The surface this binder covers is made mostly of loops, where a patch of cysteines and other small residues lies among several arginines, a tyrosine and a pair of acidic side chains on a neighbouring helix. It belongs to a 2Fe-2S ferredoxin-type domain-containing protein from Oceanospirillales.

The target sequence is: MTEVTLQLDDTPVATLPAHTEKSLFETLTDAGILLRKACINGACGVCRCRLNSGAVDYRGRRPYGLNDNEQADGWILPCIAYPKTDLKLMLLRRQTPK

The starting minibinder, 73 residues long, is: PSLRELVKEILNSDEESVERYRSELAEYISEEDLEGLLRMLYNFFDYRKKGDIEASNFTKERIYELVEKIEAQ

Predicted complex (target, then binder):
Amino acid sequence: MTEVTLQLDDTPVATLPAHTEKSLFETLTDAGILLRKACINGACGVCRCRLNSGAVDYRGRRPYGLNDNEQADGWILPCIAYPKTDLKLMLLRRQTPK
Amino acid sequence: PSLRELVKEILNSDEESVERYRSELAEYISEEDLEGLLRMLYNFFDYRKKGDIEASNFTKERIYELVEKIEAQ
């Protein structure tokens, strides 16, 4: 298990430990940062955020929930993404209170 | 009609049907689940138009999984 740094650039601004063996969604959830969710299997894209720097590993999965434009614009799917390096993320889509 | 019946009708129709049934879908499900369902429905039709059979089948299966989750709650 390798630890890397997960830097959040907005909503919230924070620095968290992350591990190559945990999905970004799980890491954020465990830190109390609740992303919007529906499918959590990569098909819908509801959990998406922007990757500003670093690389993620989808573990052989294709991110079907992101269209070509979203992928080109740097959107990733935390629910199926695992960090490969230190990461900077932005545009987190957090759950709204209901 | 049940949520599953509405979704099945949409999947057997076309992309324009998503908007025709949108308000009915919204009656059954949360805002987040609605966003997820709508995105997957549009993705399904886009993949089908592109001839990406693997992606369209994957997306359809995930649509029904979400519907089953919603109906089980």
């Amino acid at each position: 298990m390798t630890e890397v740094t997960l830097q959040l650039d907005d909503t919230p601004v924070a620095t968290l430990p992350a591990h190559t063996e945990k999905s970004l969604f799980e890491t954020l959830t465990d830190a109390g940062i609740l992303l919007r969710k529906a499918c959590i299997n990569g098909a819908c894209g509801v959990c998406r955020c922007r990757l500003n720097s670093g690389a993620v590993d989808y573990r052989g999965r294709r991110p079907y929930g992101l269209n070509d434009n979203e992928q080109a614009d740097g959107w990733i799917l935390p629910c199926i993404a695992y960090p490969k390096t230190d990461l900077k993320l932005m545009l987190l889509r957090r759950q709204t209170p209901k | 009609p049940s949520l599953r019946e509405l979704v099945k009708e949409i999947l057997n129709s076309d992309e324009e049907s998503v908007e025709r049934y949108r308000s009915e879908l919204a009656e059954y499900i949360s805002e987040e689940d609605l966003e997820g369902l709508l995105r997957m429905l549009y993705n399904f039709f886009d993949y089908r138009k592109k001839g990406d059979i693997e992606a369209s089948n994957f997306t359809k299966e995930r649509i029904y999984e979400l519907v089953e989750k919603i109906e089980a709650q």

Nothing here is measured in a laboratory: all structures and binding effects are computational predictions. Each variant is made from the best design so far, the incumbent, and compared with it. Residues are the binder's unless identified as the target's.

What happens if G36V and R39E go into helix 3 together? G36 grazes target A38, C44 and V46, while R39 hydrogen-bonds to the backbone of target C44 and G65 and forms a salt bridge with target E70. The variant scores far below the starting design, which stays. No reliable bound structure emerges, so we can only infer that glutamate, unable to donate those bonds, also repels target E70, or that valine crowds the surface.

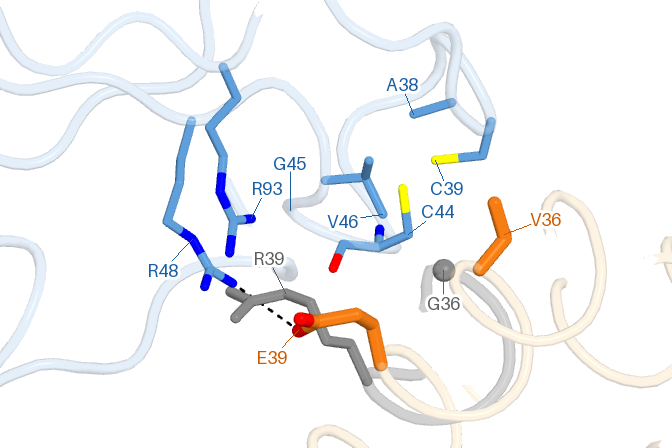
R39E and G36V near target A38, C44, V46 and R48, with old side chains gray, new ones orange and target residues blue. Here and below, any dashes link polar atoms that lie close in one sampled model; only those that persist from model to model count as bonds in the text.

How does neutral R39N fare alongside L66G? R39 makes its bonds close to the like charge of target R48, and L66, in helix 4, rests against target A38. This pair also scores far below the start, and cannot be placed on the target with confidence. Asparagine may be too short to reach arginine's partners, while glycine removes a hydrophobic side chain and could loosen the helix.

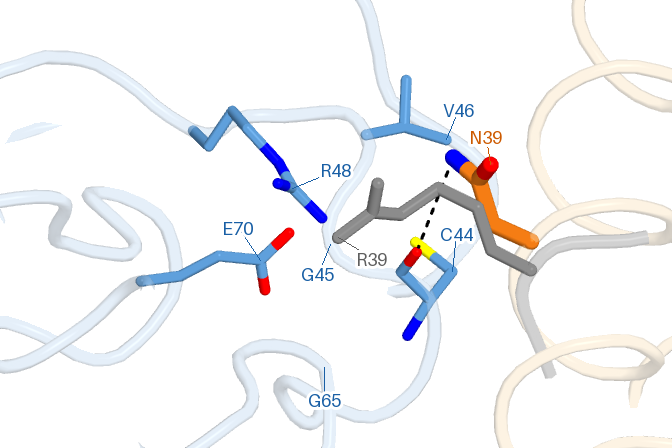
R39N among target C44, G45, R48, G65 and E70.

What about R62A, which trims a helix 4 arginine lying against target N41 and A43? It scores above the start and becomes the incumbent. Alanine only brushes those residues, but F58 now meets target N41 and E65 hydrogen-bonds to it, although K50 loses its salt bridge to target D68. The arginine had no charged partner at the interface, so its bulky head may have cost more than it contributed.

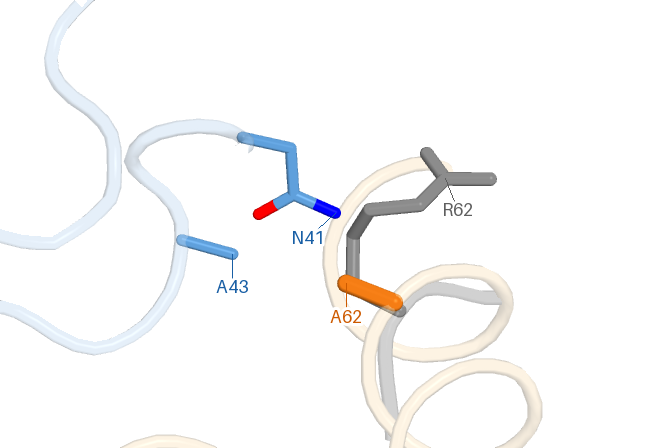
R62A beside target N41 and A43.

Where do Y28H and E32R take the design? Y28, in helix 2, makes no lasting target contact, while E32, in helix 3, touches target R36 and Q95 and hydrogen-bonds to the backbone of target T96. The result scores below the incumbent and is dropped. R32 lies against target R36 and K37, bonding to the latter's backbone, but E35 loses its bridge to target R36 and L66 leaves target A38. Positive charge probably suits this basic patch poorly, though H28 could contribute.

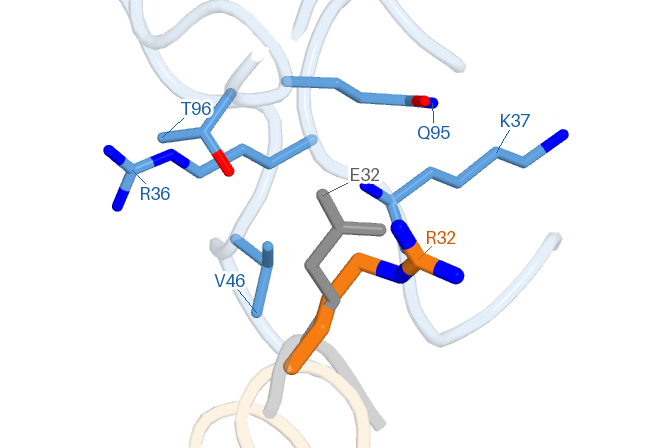
E32R with target R36, K37, Q95 and T96.

Suppose helix 4 takes A62K and E65L? A62 skims target N41 and A43, and E65 holds the hydrogen bond to target N41. Scoring above the incumbent, this variant replaces it. K62 settles against both target residues, L65 just reaches target N41, and K50 regains target D68, while F58 withdraws from target N41. Lysine may supply packing without arginine's broad head, and leucine favors a helix, but the credit cannot be divided.

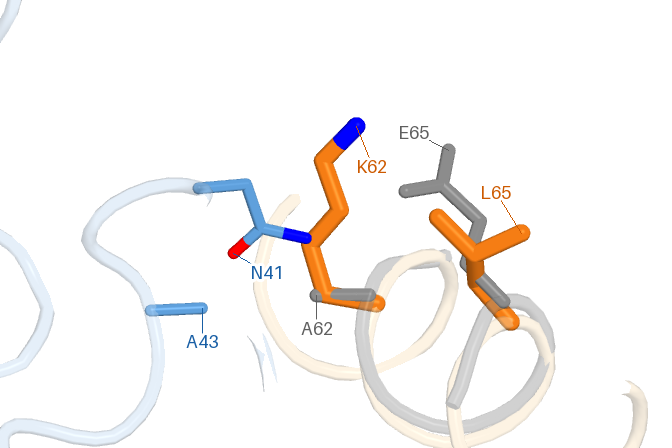
A62K and E65L facing target N41 and A43.

What follows from R39A with N43E, a helical turn apart? R39 still ties together target C44, G65 and E70, and N43 lightly touches target A43, Y64 and G65. The variant scores far below the incumbent, with no dependable model of the complex. Loss of arginine's bonds is a likely cause, since every replacement there fares badly, although each comes with another mutation.

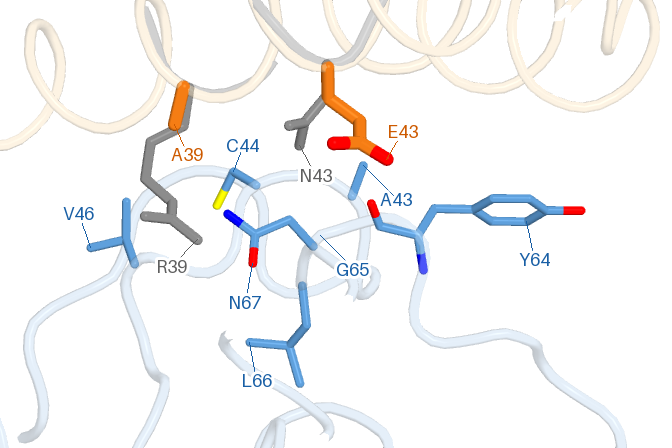
R39A and N43E, laid onto the earlier design's pose, near target A43, C44, Y64 and G65.

How does helix 3 respond to the added bulk of G36A and M40F? G36 sits just off target A38, C44 and V46, and M40 presses against target A43 and C44. Together the mutations score far below the incumbent. A36 now contacts target C44, F40 adds target C39 and R39 leans on target R48, but L66 loses target A38. Either larger side chain might wedge the surfaces out of their earlier fit.

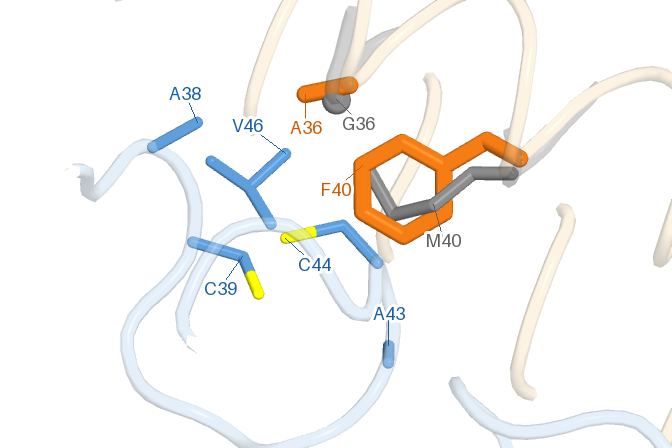
M40F and G36A against target A38, C39, A43, C44 and V46.

What should we expect from I29A, in a loop, and E54Q, in helix 4, when neither original residue keeps a hold on the target? The pair scores above the incumbent, and both are carried forward. A29 remains out of contact and Q54 merely grazes target Y64, so the contacts do not explain the gain.

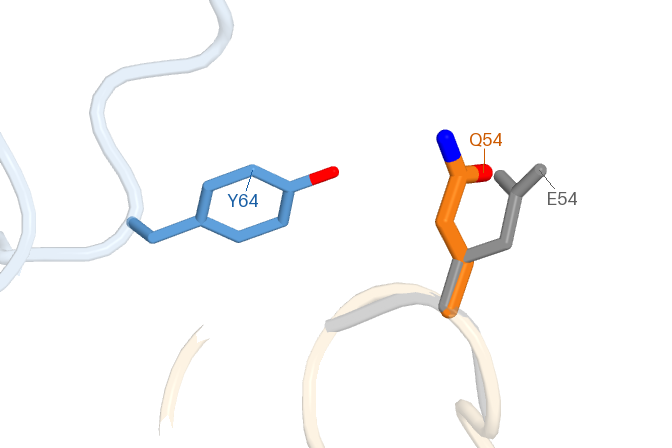
E54Q next to target Y64.

What if M40F comes with A55L? M40 covers target A43 and C44, and A55, in helix 4, sits against target Y64. This combination scores far below the new incumbent. F40 again reaches target C39 and L55 still meets target Y64, but Y47 loses both its packing and its backbone hydrogen bond with that tyrosine, and R39 no longer nestles against target C44. Leucine may displace Y47, or phenylalanine may shift helix 3.

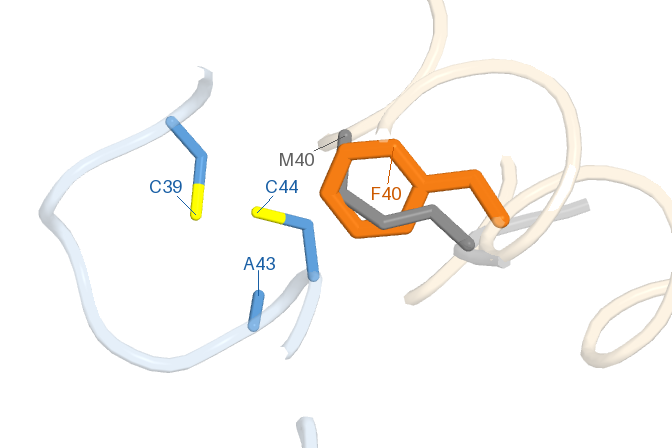
M40F with target C39, A43 and C44.

How do the aromatic mutations D52W and Q54F compare? D52, in the loop before helix 4, forms a salt bridge with target R62, and Q54 lies at the edge of target Y64. The variant scores about level with the incumbent, which is kept. W52 finds no stable partner and F54 hardly engages the tyrosine, suggesting that the lost bridge matters little.

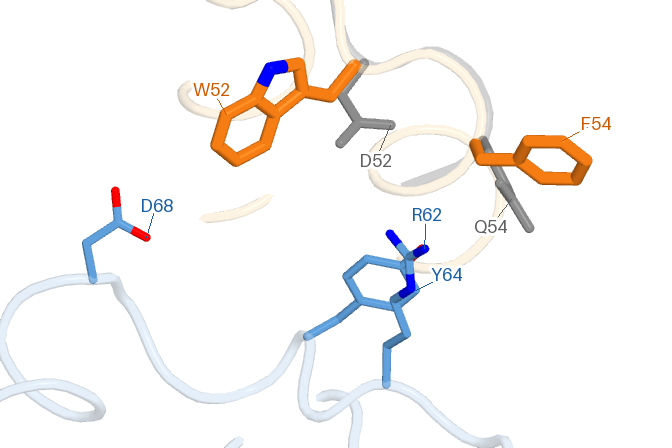
D52W and Q54F near target R62, Y64 and D68.

And D33P with D52E? D33, early in helix 3, brushes target K37 and A38, while D52 pairs with target R62. Again the score is much the same, and the incumbent stays. P33 skims target A38 and E52 loses the bridge, while E31 gains one with target R36 and E32 bonds to the backbone of target K37. Proline is probably tolerated because it lies near the start of the helix.

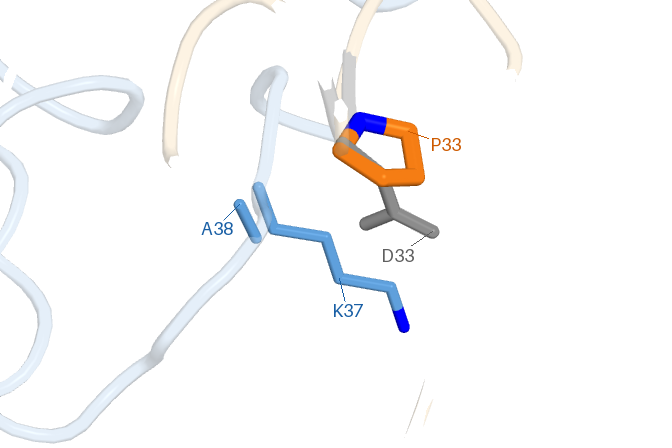
D33P beside target K37 and A38.

What comes of E31D alone, shortening a helix 3 glutamate that only just meets target R36? It scores roughly even with the incumbent and is not adopted. D31 forms a salt bridge with target R36, and Q54 hydrogen-bonds to target Y64. Such peripheral polar bonds may do little more than repay the cost of displacing water.

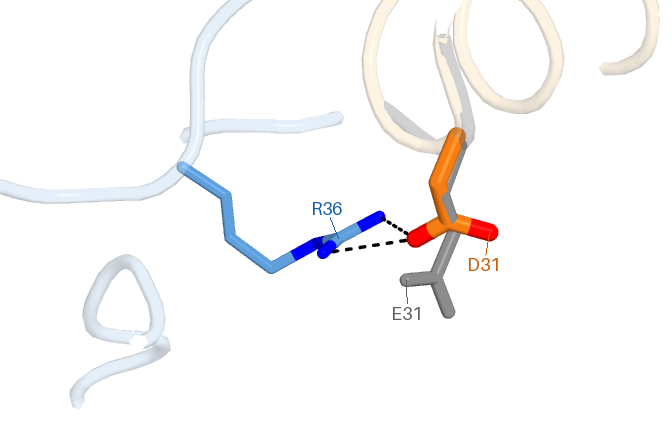
E31D and target R36.

How do Y47W and Q54M fare around target Y64? Y47, in helix 3, lies against that residue and hydrogen-bonds to its backbone, whereas Q54 makes only glancing contact. The variant scores neither clearly above nor below the incumbent, which remains. W47 keeps the packing without the bond, and M54 stays marginal. Aromatic contact may be the main requirement at position 47.

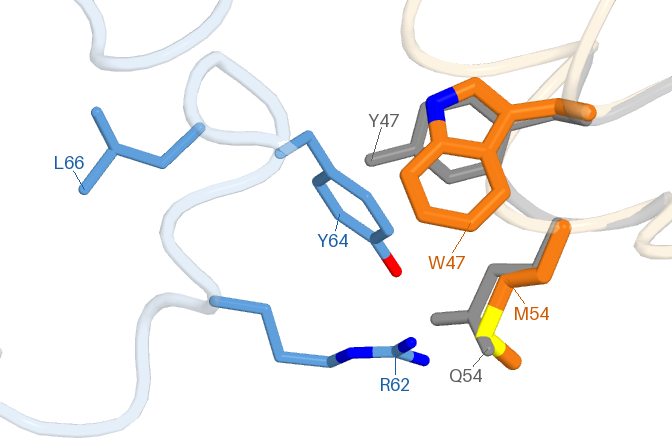
Y47W and Q54M with target R62, Y64 and L66.

What does G36I do by itself, where glycine lightly meets target A38, C44 and V46? It scores far below the incumbent. Isoleucine makes firm contact with target A38 and V46, but E32 comes away from target R36, and E35 loses target V46 and its bridge to target R48. The helix seems to need a very close approach here, which also fits the valine and alanine variants.

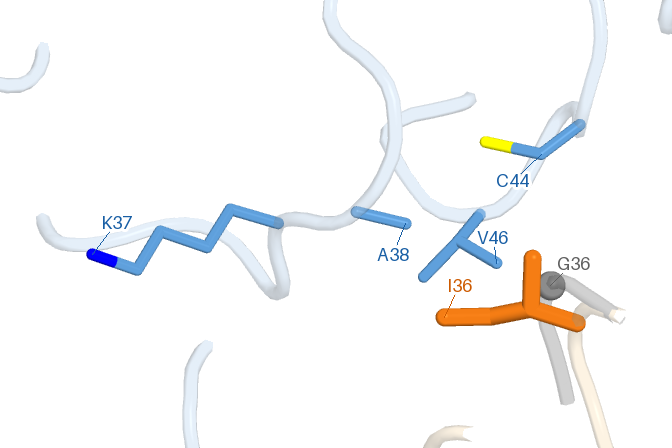
G36I among target K37, A38, C44 and V46.

And L66Y alone, replacing the helix 4 leucine that rests on target A38? The incumbent scores far above this variant. Tyrosine keeps target A38 and adds target C39, so the contacts offer no clear explanation. Perhaps its rigid ring and polar tip fit this spot less comfortably than leucine does.

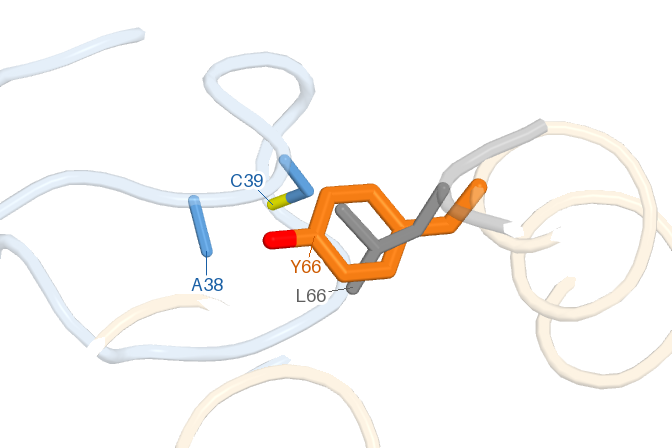
L66Y against target A38 and C39.

What is the effect of E32N with F58M? E32 lies along target R36, and F58, in helix 4, spans target A43 and Y64. The score is about unchanged, leaving the incumbent in place. N32 retains its contact and M58 keeps only target Y64, while N43 gains a bond to that tyrosine's backbone and E35 loses its bridge to target R36. These changes may be minor, or may cancel.

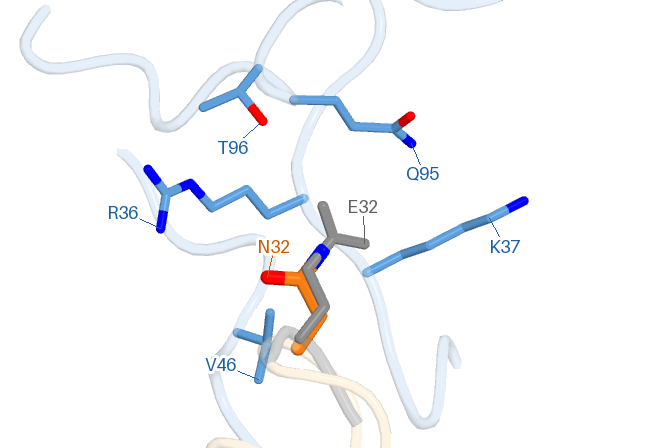
E32N near target R36, K37, Q95 and T96.

Where does M40F land when paired with A55Y? M40 adjoins target A43 and C44, and A55 is tucked against target Y64. The variant scores far below the incumbent. F40 adds target C39 and Y55 keeps target Y64, but Y47 loses its backbone bond, and the bridges from K50 to target D68 and D52 to target R62 break. Crowding is plausible at either site. Every variant with F40 does badly, though none isolates it.

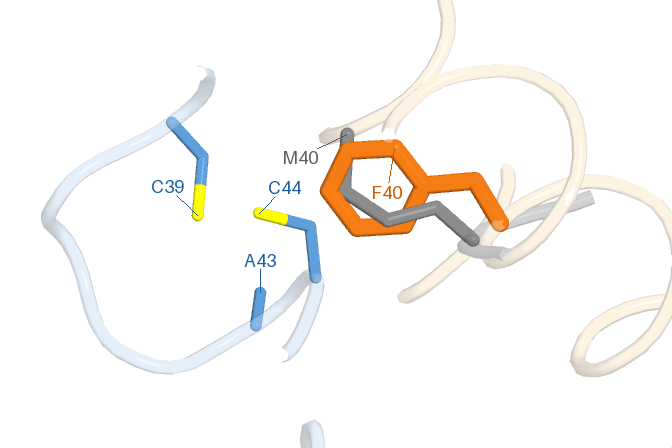
M40F alongside target C39, A43 and C44.

The best design overall is the incumbent carrying I29A, E54Q, R62K and E65L relative to the start. It scores far above the starting design, and its interface is predicted with confidence.

Its sequence is: PSLRELVKEILNSDEESVERYRSELAEYASEEDLEGLLRMLYNFFDYRKKGDIQASNFTKEKIYLLVEKIEAQ

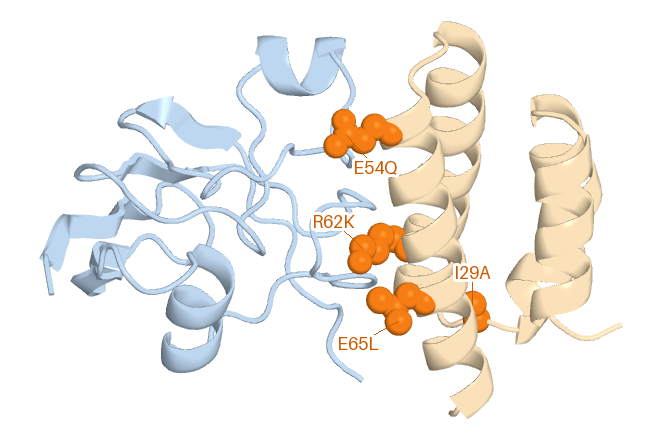
The whole final complex, with the target pale blue, the binder pale orange and side chains that differ from the start as orange spheres.

The predictions favor a binder that lays helix 3 closely against the target's cysteine-bearing loop. That means glycine at 36 and, judging from paired mutations, flexible methionine at 40 and arginine at 39 to reach target E70 and the backbone of target C44 and G65. Beside them, acidic E35 engages target R36, R48 and R93, although it is never itself varied.

Around that centre, the favored designs meet target Y64 with an aromatic residue at 47 and a small one at 55, and target A38 with leucine at 66. At 62, alanine, or lysine accompanied by L65, is preferred to arginine. Positions 31, 33, 52, 54 and 58 tolerate change. For predicted binding, the things to avoid are replacing R39, adding bulk at 36, 40, 55 or 66 and, more tentatively, putting positive charge at 32.